# Refining a nanobody against a bacterial Dabb family protein

A phenylalanine ring projects from a strand of the target, a bacterial Dabb family protein, in a site that mixes nonpolar and charged side chains.

Target sequence: MFVIDYWGDPSQQHPEKALQHAVFFQFKADADPAKIKEVEDAFAALPGKIDAIKAFEWGQNNSPEKHDDGFTHAFLVTFDSEKGRETYLPHLDHEAFVKLIGPVLERPRVLDFWALKPGDENAPAAE

Starting nanobody (VHH): QVQLVESGGGLVQAGGSLRLSCTASGYSFSPILEAWYRQAPGKERELVAAILVNVFKKYADSVKGRFTISRDNTKNTVSLQMDSLKPEDTAVYYCNAVVYDDELGENENFWGQGTQVTVSS

The predicted pose of the binder on its target:
């Protein structure tokens, strides 16, 4: 589990910002590519099932750093508040996803941080 | 021992371009987060651009469309291409990296010394 002081302390509520929940996966070396595809699709389906998710994107790390850290997949889940994340984590569809990925997952990493909400024009950079 | 070294700052006229570079030494794996911050005199330090795990790129609204963050993994270098520069972009620019330390089980935060960017009108 990671905590980053980026755009602010994730343990504190930041009403002008959105809570970003970044999830990184290292799959087992013998994981079936078809199962990995199923995991990708299942995670990408969660925004349609869990109202707390306000934005979602994902991608694969195409770094040539083979075998060093092993994390190949990154998912960014956006909530409008810490309560949104609290609703998401125990949600039945999230629990089902956790069960789906379990057999092929070597380890996860999670990074929570606050960022400006989509469409917020009051970025502090202008000051 | 991780060190971040910025380069590429300087004086440029409004409308011009600069490319900042930040080269990391002292580790052999990719940071989980890399960012550029800036601080103008009398102002608080602010985020300009970030890369998360070499996948997600985020920008402050004031620089979107003008600045581009990128990473060269073979050189452990993160760059900020700054186009269409404005006097308001005048600041000291700092490189930031977050590296997960497997031995300690926690994130470590590193900062460069800063490089001055001055945009004249």
């Amino acid at each position: 589990m990671f905590v980053i002081d980026y755009w602010g302390d994730p343990s504190q509520q930041h009403p002008e910002k959105a809570l970003q929940h970044a999830v990184f996966f290292q799959f087992k070396a013998d994981a079936d590519p078809a199962k990995i595809k199923e995991v990708e699709d299942a995670f990408a389906a969660l925004p349609g099932k869990i109202d707390a998710i306000k934005a979602f994107e994902w991608g694969q790390n195409n770094s040539p750093e083979k075998h060093d850290d092993g994390f190949t997949h990154a998912f960014l889940v956006t909530f409008d508040s810490e309560k949104g994340r609290e609703t998401y984590l125990p949600h039945l569809d999230h629990e089902a996803f956790v069960k789906l990925i379990g057999p092929v997952l070597e380890r996860p990493r999670v990074l929570d941080f606050w960022a400006l909400k989509p469409g917020d024009e009051n970025a502090p950079a202008a000051e | 021992q991780v060190q971040l070294v910025e380069s590429g700052g300087g004086l440029v006229q409004a409308g011009g371009s600069l490319r900042l570079s930040c080269t990391a030494s002292g580790y052999s794996f990719s940071p989980i987060l890399e960012a550029w911050y800036r601080q103008a005199p009398g102002k608080e330090r602010e985020l300009v651009a970030a890369i998360l795990v070499n996948v997600f790129k985020k920008y402050a609204d004031s620089v979107k469309g003008r600045f581009t963050i990128s990473r060269d993994n073979t050189k452990n270098t993160v760059s900020l291409q700054m186009d269409s520069l404005k006097p308001e972009d005048t600041a000291v620019y700092y490189c930031n990296a977050v590296v997960y330390d497997d031995e300690l089980g926690e994130n470590e935060n590193f900062w460069g010394q800063g490089t001055q960017v001055t945009v004249s009108s």

Each round mutates the current lead, the best nanobody so far. Numbering runs sequentially along each chain, and CDR1 to CDR3 are the nanobody's binding loops. All structures and binding effects are computational estimates that only experiments could confirm.

## Round 1

Problem: What do Leu33Glu in CDR1 and Tyr100Phe in CDR3 do?

Solution: The pair is predicted to bind worse. Leu33 rests on target Ile4 and Tyr6, and Tyr100 on target Arg109, but the mutant cannot be placed reliably. Charge on a nonpolar patch may be responsible, though neither mutation is isolated.

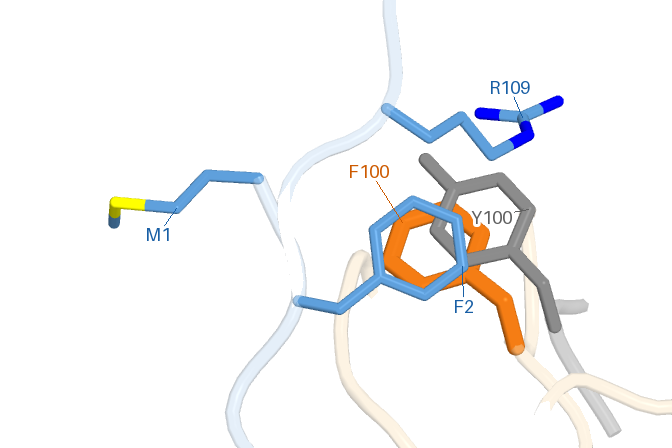
Tyr100Phe on the earlier pose, with the old side chain gray, the new one orange and target Met1, Phe2 and Arg109 blue. These views use one predicted model apiece and draw its polar contacts as dashes; a bond that most other predictions lack is treated as absent in the text.

## Round 2

Problem: How does CDR3 respond to Tyr100Trp and Asp102Gln?

Solution: Predicted binding is about the same. The pose shifts and both positions lose steady contact, including Asp102's salt bridges to target Arg107 and Arg109. Those interactions seem dispensable here.

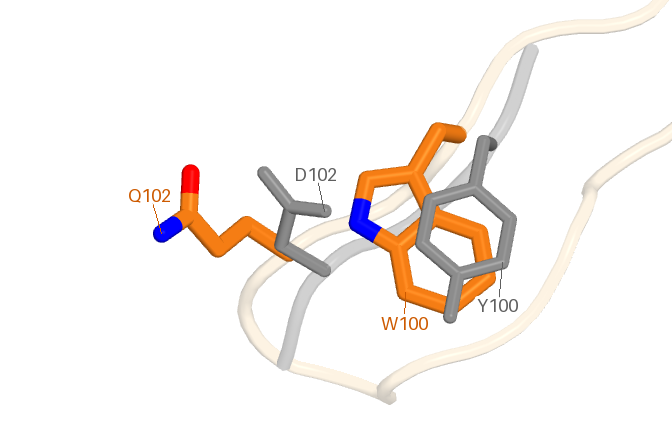
Tyr100Trp and Asp102Gln, with the old binder laid onto the new pose.

## Round 3

Problem: What follows from Ser30Val and Ile32Ala in CDR1?

Solution: The prediction hardly moves. Alanine keeps isoleucine's contacts with target Phe24 and Leu111 despite its smaller size. Position 30 stays peripheral, grazing target His67 and Asp69 instead of Glu65.

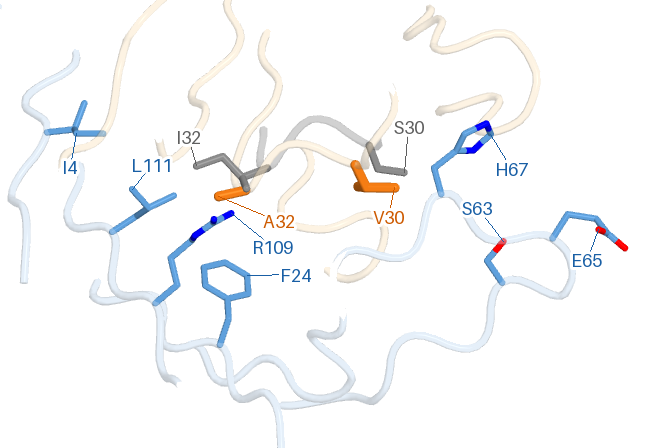
Ile32Ala and Ser30Val near target Phe24, Glu65, His67 and Leu111.

## Round 4

Problem: Does Asn107Ser in CDR3 matter?

Solution: It is predicted to bind about equally well. The shorter serine loses target Phe2 as the pose shifts. Other contacts come and go, perhaps balancing out: binder Val53, for example, replaces Leu52 against target Phe113.

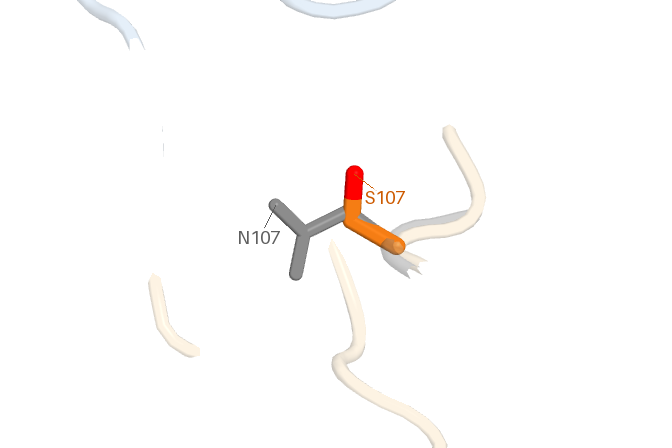
Asn107Ser, with the old binder laid onto the new pose.

## Round 5

Problem: What does Leu33Asp do on its own?

Solution: This mutant is predicted to bind worse, and has no dependable pose. Leucine's partners, target Ile4 and Tyr6, offer no countercharge, so an acid probably suits this spot poorly, echoing round 1.

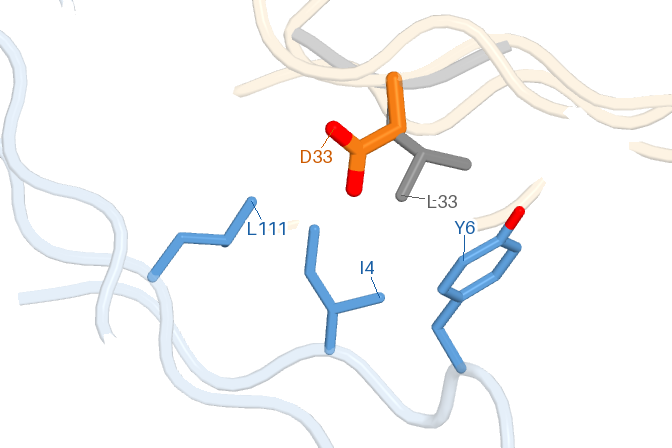
Leu33Asp on the earlier pose, near target Ile4, Tyr6 and Leu111.

## Round 6

Problem: How do Val53Ala and Val55Thr in CDR2 fare?

Solution: Binding is predicted to stay level. In a shifted pose, alanine still meets target Phe24, while threonine adds target Gln60 and Ala74 to valine's Gly59 contact. Lost CDR3 packing may offset that.

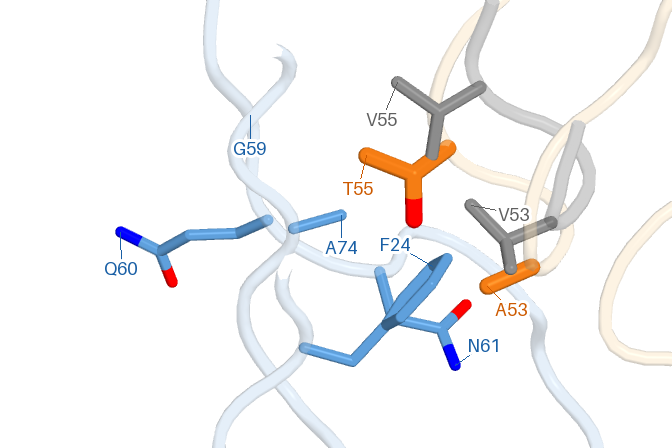
Val53Ala and Val55Thr beside target Phe24, Gly59, Gln60 and Ala74.

## Round 7

Problem: What about Phe56Tyr in CDR2 with Asn109Gln in CDR3?

Solution: Together they are predicted to bind worse, with an uncertain pose. Binder Asn109 has no steady partner, whereas Phe56 nestles among target Glu57, Trp58, Ala74, Phe75 and Leu76. An added hydroxyl might crowd that spot, but either mutation could contribute.

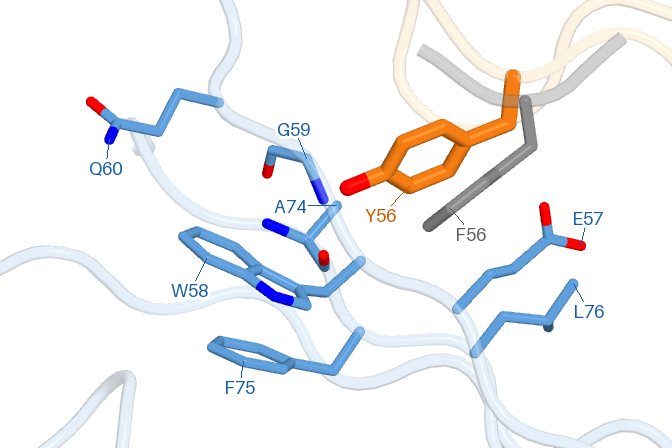
Phe56Tyr on the earlier pose, among target Glu57, Trp58, Ala74 and Leu76.

## Round 8

Problem: The starting design is still the current lead. What does Ile32Leu do?

Solution: It is predicted to bind better and becomes the current lead. Position 32 keeps target Phe24 and trades Leu111 for Arg109. The pose shifts, bringing binder Leu33 and Leu47 onto target Phe113, and binder Val55 onto target Ala74. Leucine branches farther from the backbone than isoleucine, which may let the loop settle differently.

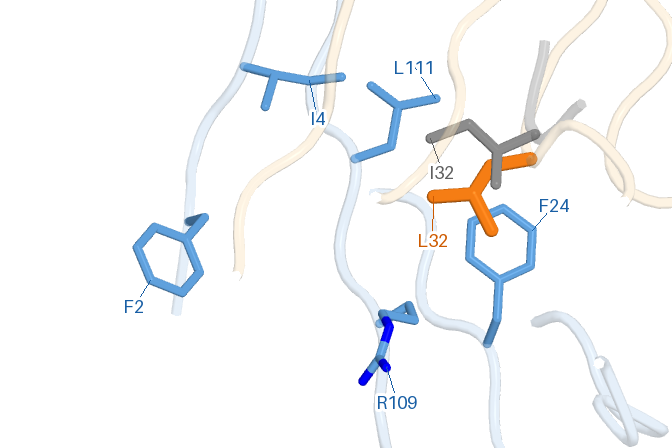
Ile32Leu beside target Phe24, Arg109 and Leu111.

## Round 9

Problem: How does CDR2 take Leu52Phe and Phe56His?

Solution: Predicted binding is far worse, and no reliable pose emerges. Leu52 lies against target Phe24 and Phe113, and Phe56 against target Glu57, Trp58, Ala74 and Leu76. Extra bulk at 52, polarity at 56, or both could disrupt this packing.

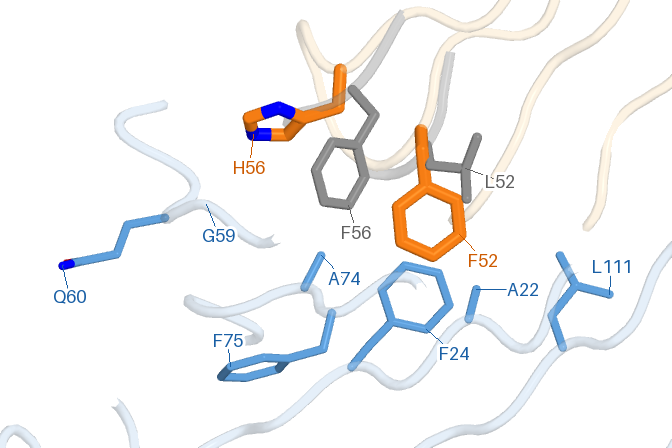
Leu52Phe and Phe56His on the earlier pose, near target Phe24, Ala74 and Leu111.

## Round 10

Problem: What does one more carbon do in Val53Ile?

Solution: The mutant is predicted to bind better and is carried forward. Valine touches target Phe24 and makes a backbone hydrogen bond to Asn61. Isoleucine drops that bond but reaches target Phe71 and Ala74 as well as Phe24, plausibly filling a nonpolar hollow. The shifted pose also brings binder Ser30 against target His67.

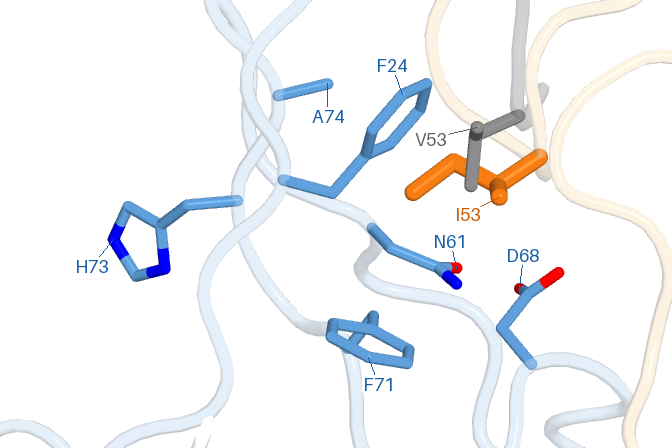
Val53Ile among target Phe24, Asn61, Phe71 and Ala74.

## Round 11

Problem: What happens with Ser30Asp and Phe56Leu?

Solution: The pair is predicted to bind better, and both are kept. As the pose shifts, position 30 gives up hydrogen bonds to target His67 and Asp69 and puts a like charge near Asp69. Leu56 retains target Glu57, Trp58 and Ala74 but loses Leu76, while binder Leu52 gains target Ala74. These contacts do not readily explain the improvement.

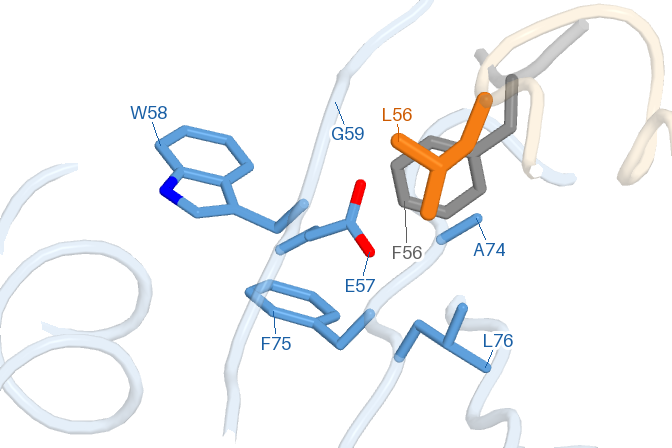
Phe56Leu beside target Glu57, Trp58, Ala74 and Leu76.

## Round 12

Problem: What if Leu33Gly removes a side chain altogether?

Solution: The design is predicted to bind far worse. Leu33 now covers target Leu111 and Phe113, whereas glycine only brushes Trp7. The pose moves, and binder Ile53 loses target Phe71. Missing nonpolar surface and a looser backbone are plausible causes.

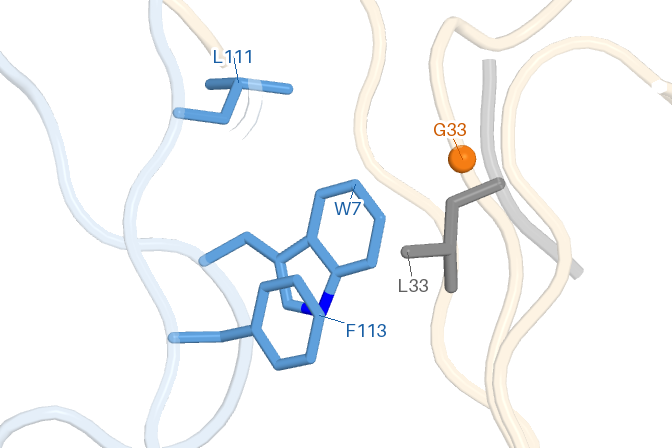
Leu33Gly near target Trp7, Leu111 and Phe113.

## Round 13

Problem: How do two rings fare, in Leu33Tyr and Leu56Phe?

Solution: Far worse binding is predicted, without a trustworthy pose. Leu33 fits against target Leu111 and Phe113, and Leu56 against target Glu57, Trp58 and Ala74. Earlier leads accommodate Phe56, so the bulky tyrosine is the likelier, though unproven, cause.

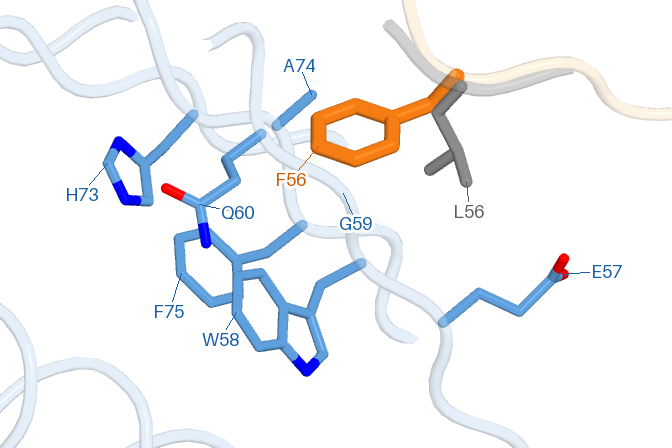
Leu56Phe on the earlier pose, near target Glu57, Trp58 and Ala74.

## Round 14

Problem: What comes of Phe29Ser in CDR1 and Asn109His in CDR3?

Solution: This design is predicted to bind better and becomes the current lead. Phe29 has no steady partner, and serine only skims target Asp69. Binder position 109 grazes target Leu111 instead of Ile4 and Asp5. Binder Leu52 loses target Ala74, and Asp102 its bridge to target Arg107, so the contacts leave the gain unexplained.

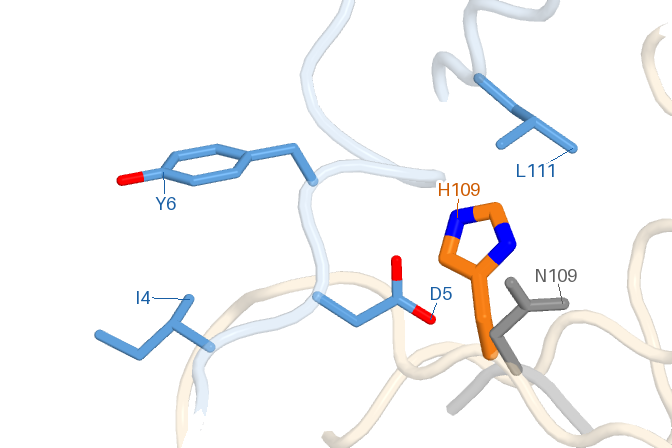
Asn109His near target Ile4, Asp5, Tyr6 and Leu111.

## Round 15

Problem: What is the effect of Ile53Tyr with Asp102Val?

Solution: The mutant is predicted to bind far worse, and its placement is uncertain. Tyrosine may overfill Ile53's niche among target Phe24, Phe71, His73 and Ala74. Valine also cannot form Asp102's salt bridge to target Arg109, although round 2 tolerates that loss.

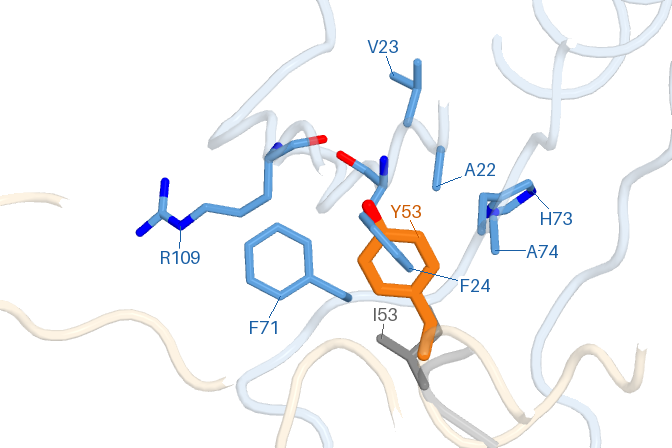
Ile53Tyr on the earlier pose, among target Phe24, Phe71, His73 and Ala74.

## Round 16

Problem: What does one carbon fewer do in Leu52Val?

Solution: It makes predicted binding far worse. Valine still touches target Phe24, but the pose shifts and binder Lys58 leaves target Leu76. Leucine's reach may help seat CDR2, though these modest changes hardly explain so large a drop.

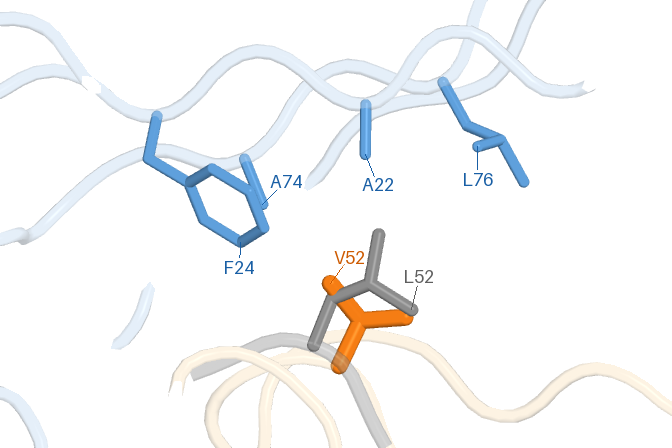
Leu52Val beside target Ala22, Phe24, Ala74 and Leu76.

## Round 17

Problem: How do Leu32Phe and Tyr100Asp fare together?

Solution: They are predicted to bind worse. Phe32 keeps target Phe24 and Arg109 and adds Phe71, while Asp100 adds a salt bridge to the existing contact with target Arg109. However, binder Lys58 loses its bridge to target Glu57, and binder Asp30 nears the like-charged target Asp68. Those costs may outweigh the new contacts.

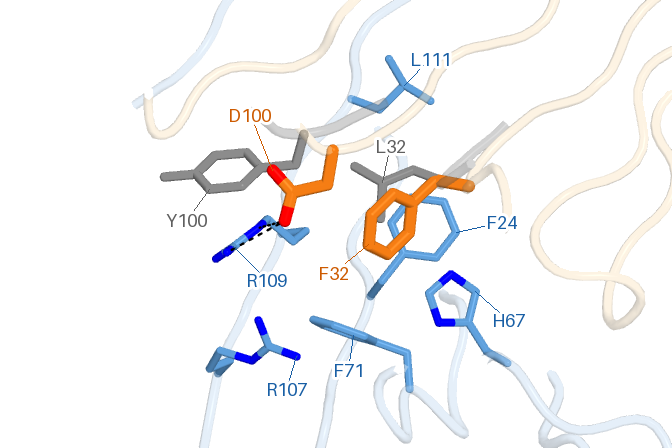
Leu32Phe and Tyr100Asp near target Phe24, Phe71, Arg107 and Arg109.

## What this target wants

The best design comes from round 14 and is predicted to bind far better than the start. It carries Phe29Ser, Ser30Asp, Ile32Leu, Val53Ile, Phe56Leu and Asn109His.

Final sequence: QVQLVESGGGLVQAGGSLRLSCTASGYSSDPLLEAWYRQAPGKERELVAAILINVLKKYADSVKGRFTISRDNTKNTVSLQMDSLKPEDTAVYYCNAVVYDDELGENEHFWGQGTQVTVSS

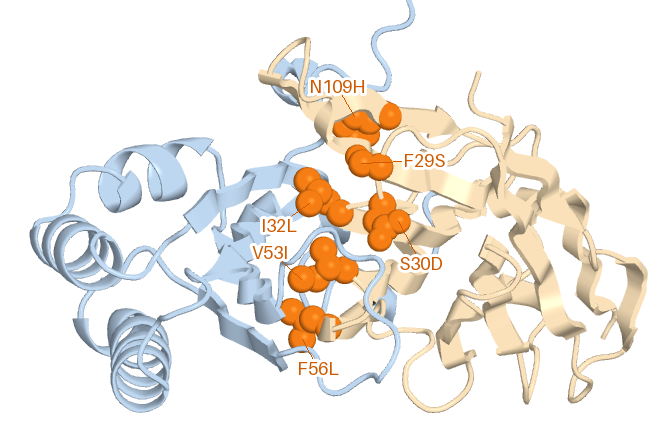
The final complex, with the target pale blue, the binder pale orange and mutated side chains as orange spheres.

The predictions favor medium-sized aliphatic side chains against the target's strands. In the confidently modelled final interface, binder Leu32, Leu52 and Ile53 gather around target Phe24. Leu33 covers target Leu111 and Phe113, and Leu56 meets target Glu57, Trp58 and Ala74. Single mutations support leucine at 32, 33 and 52 and isoleucine at 53, whereas the changes kept at 29, 30, 56 and 109 arrive only in pairs.

Around this core, binder Lys58 and Asp102 form salt bridges with target Glu57 and Arg109 respectively, though the CDR3 bridge appears less important than core packing.

The predictions disfavor an acid or glycine at 33 and a shorter side chain at 52. Paired mutations also caution, less firmly, against aromatic rings at 32, 33, 52 or 53 and polar rings at 56. Side-chain shape seems to matter more here than simply adding contacts.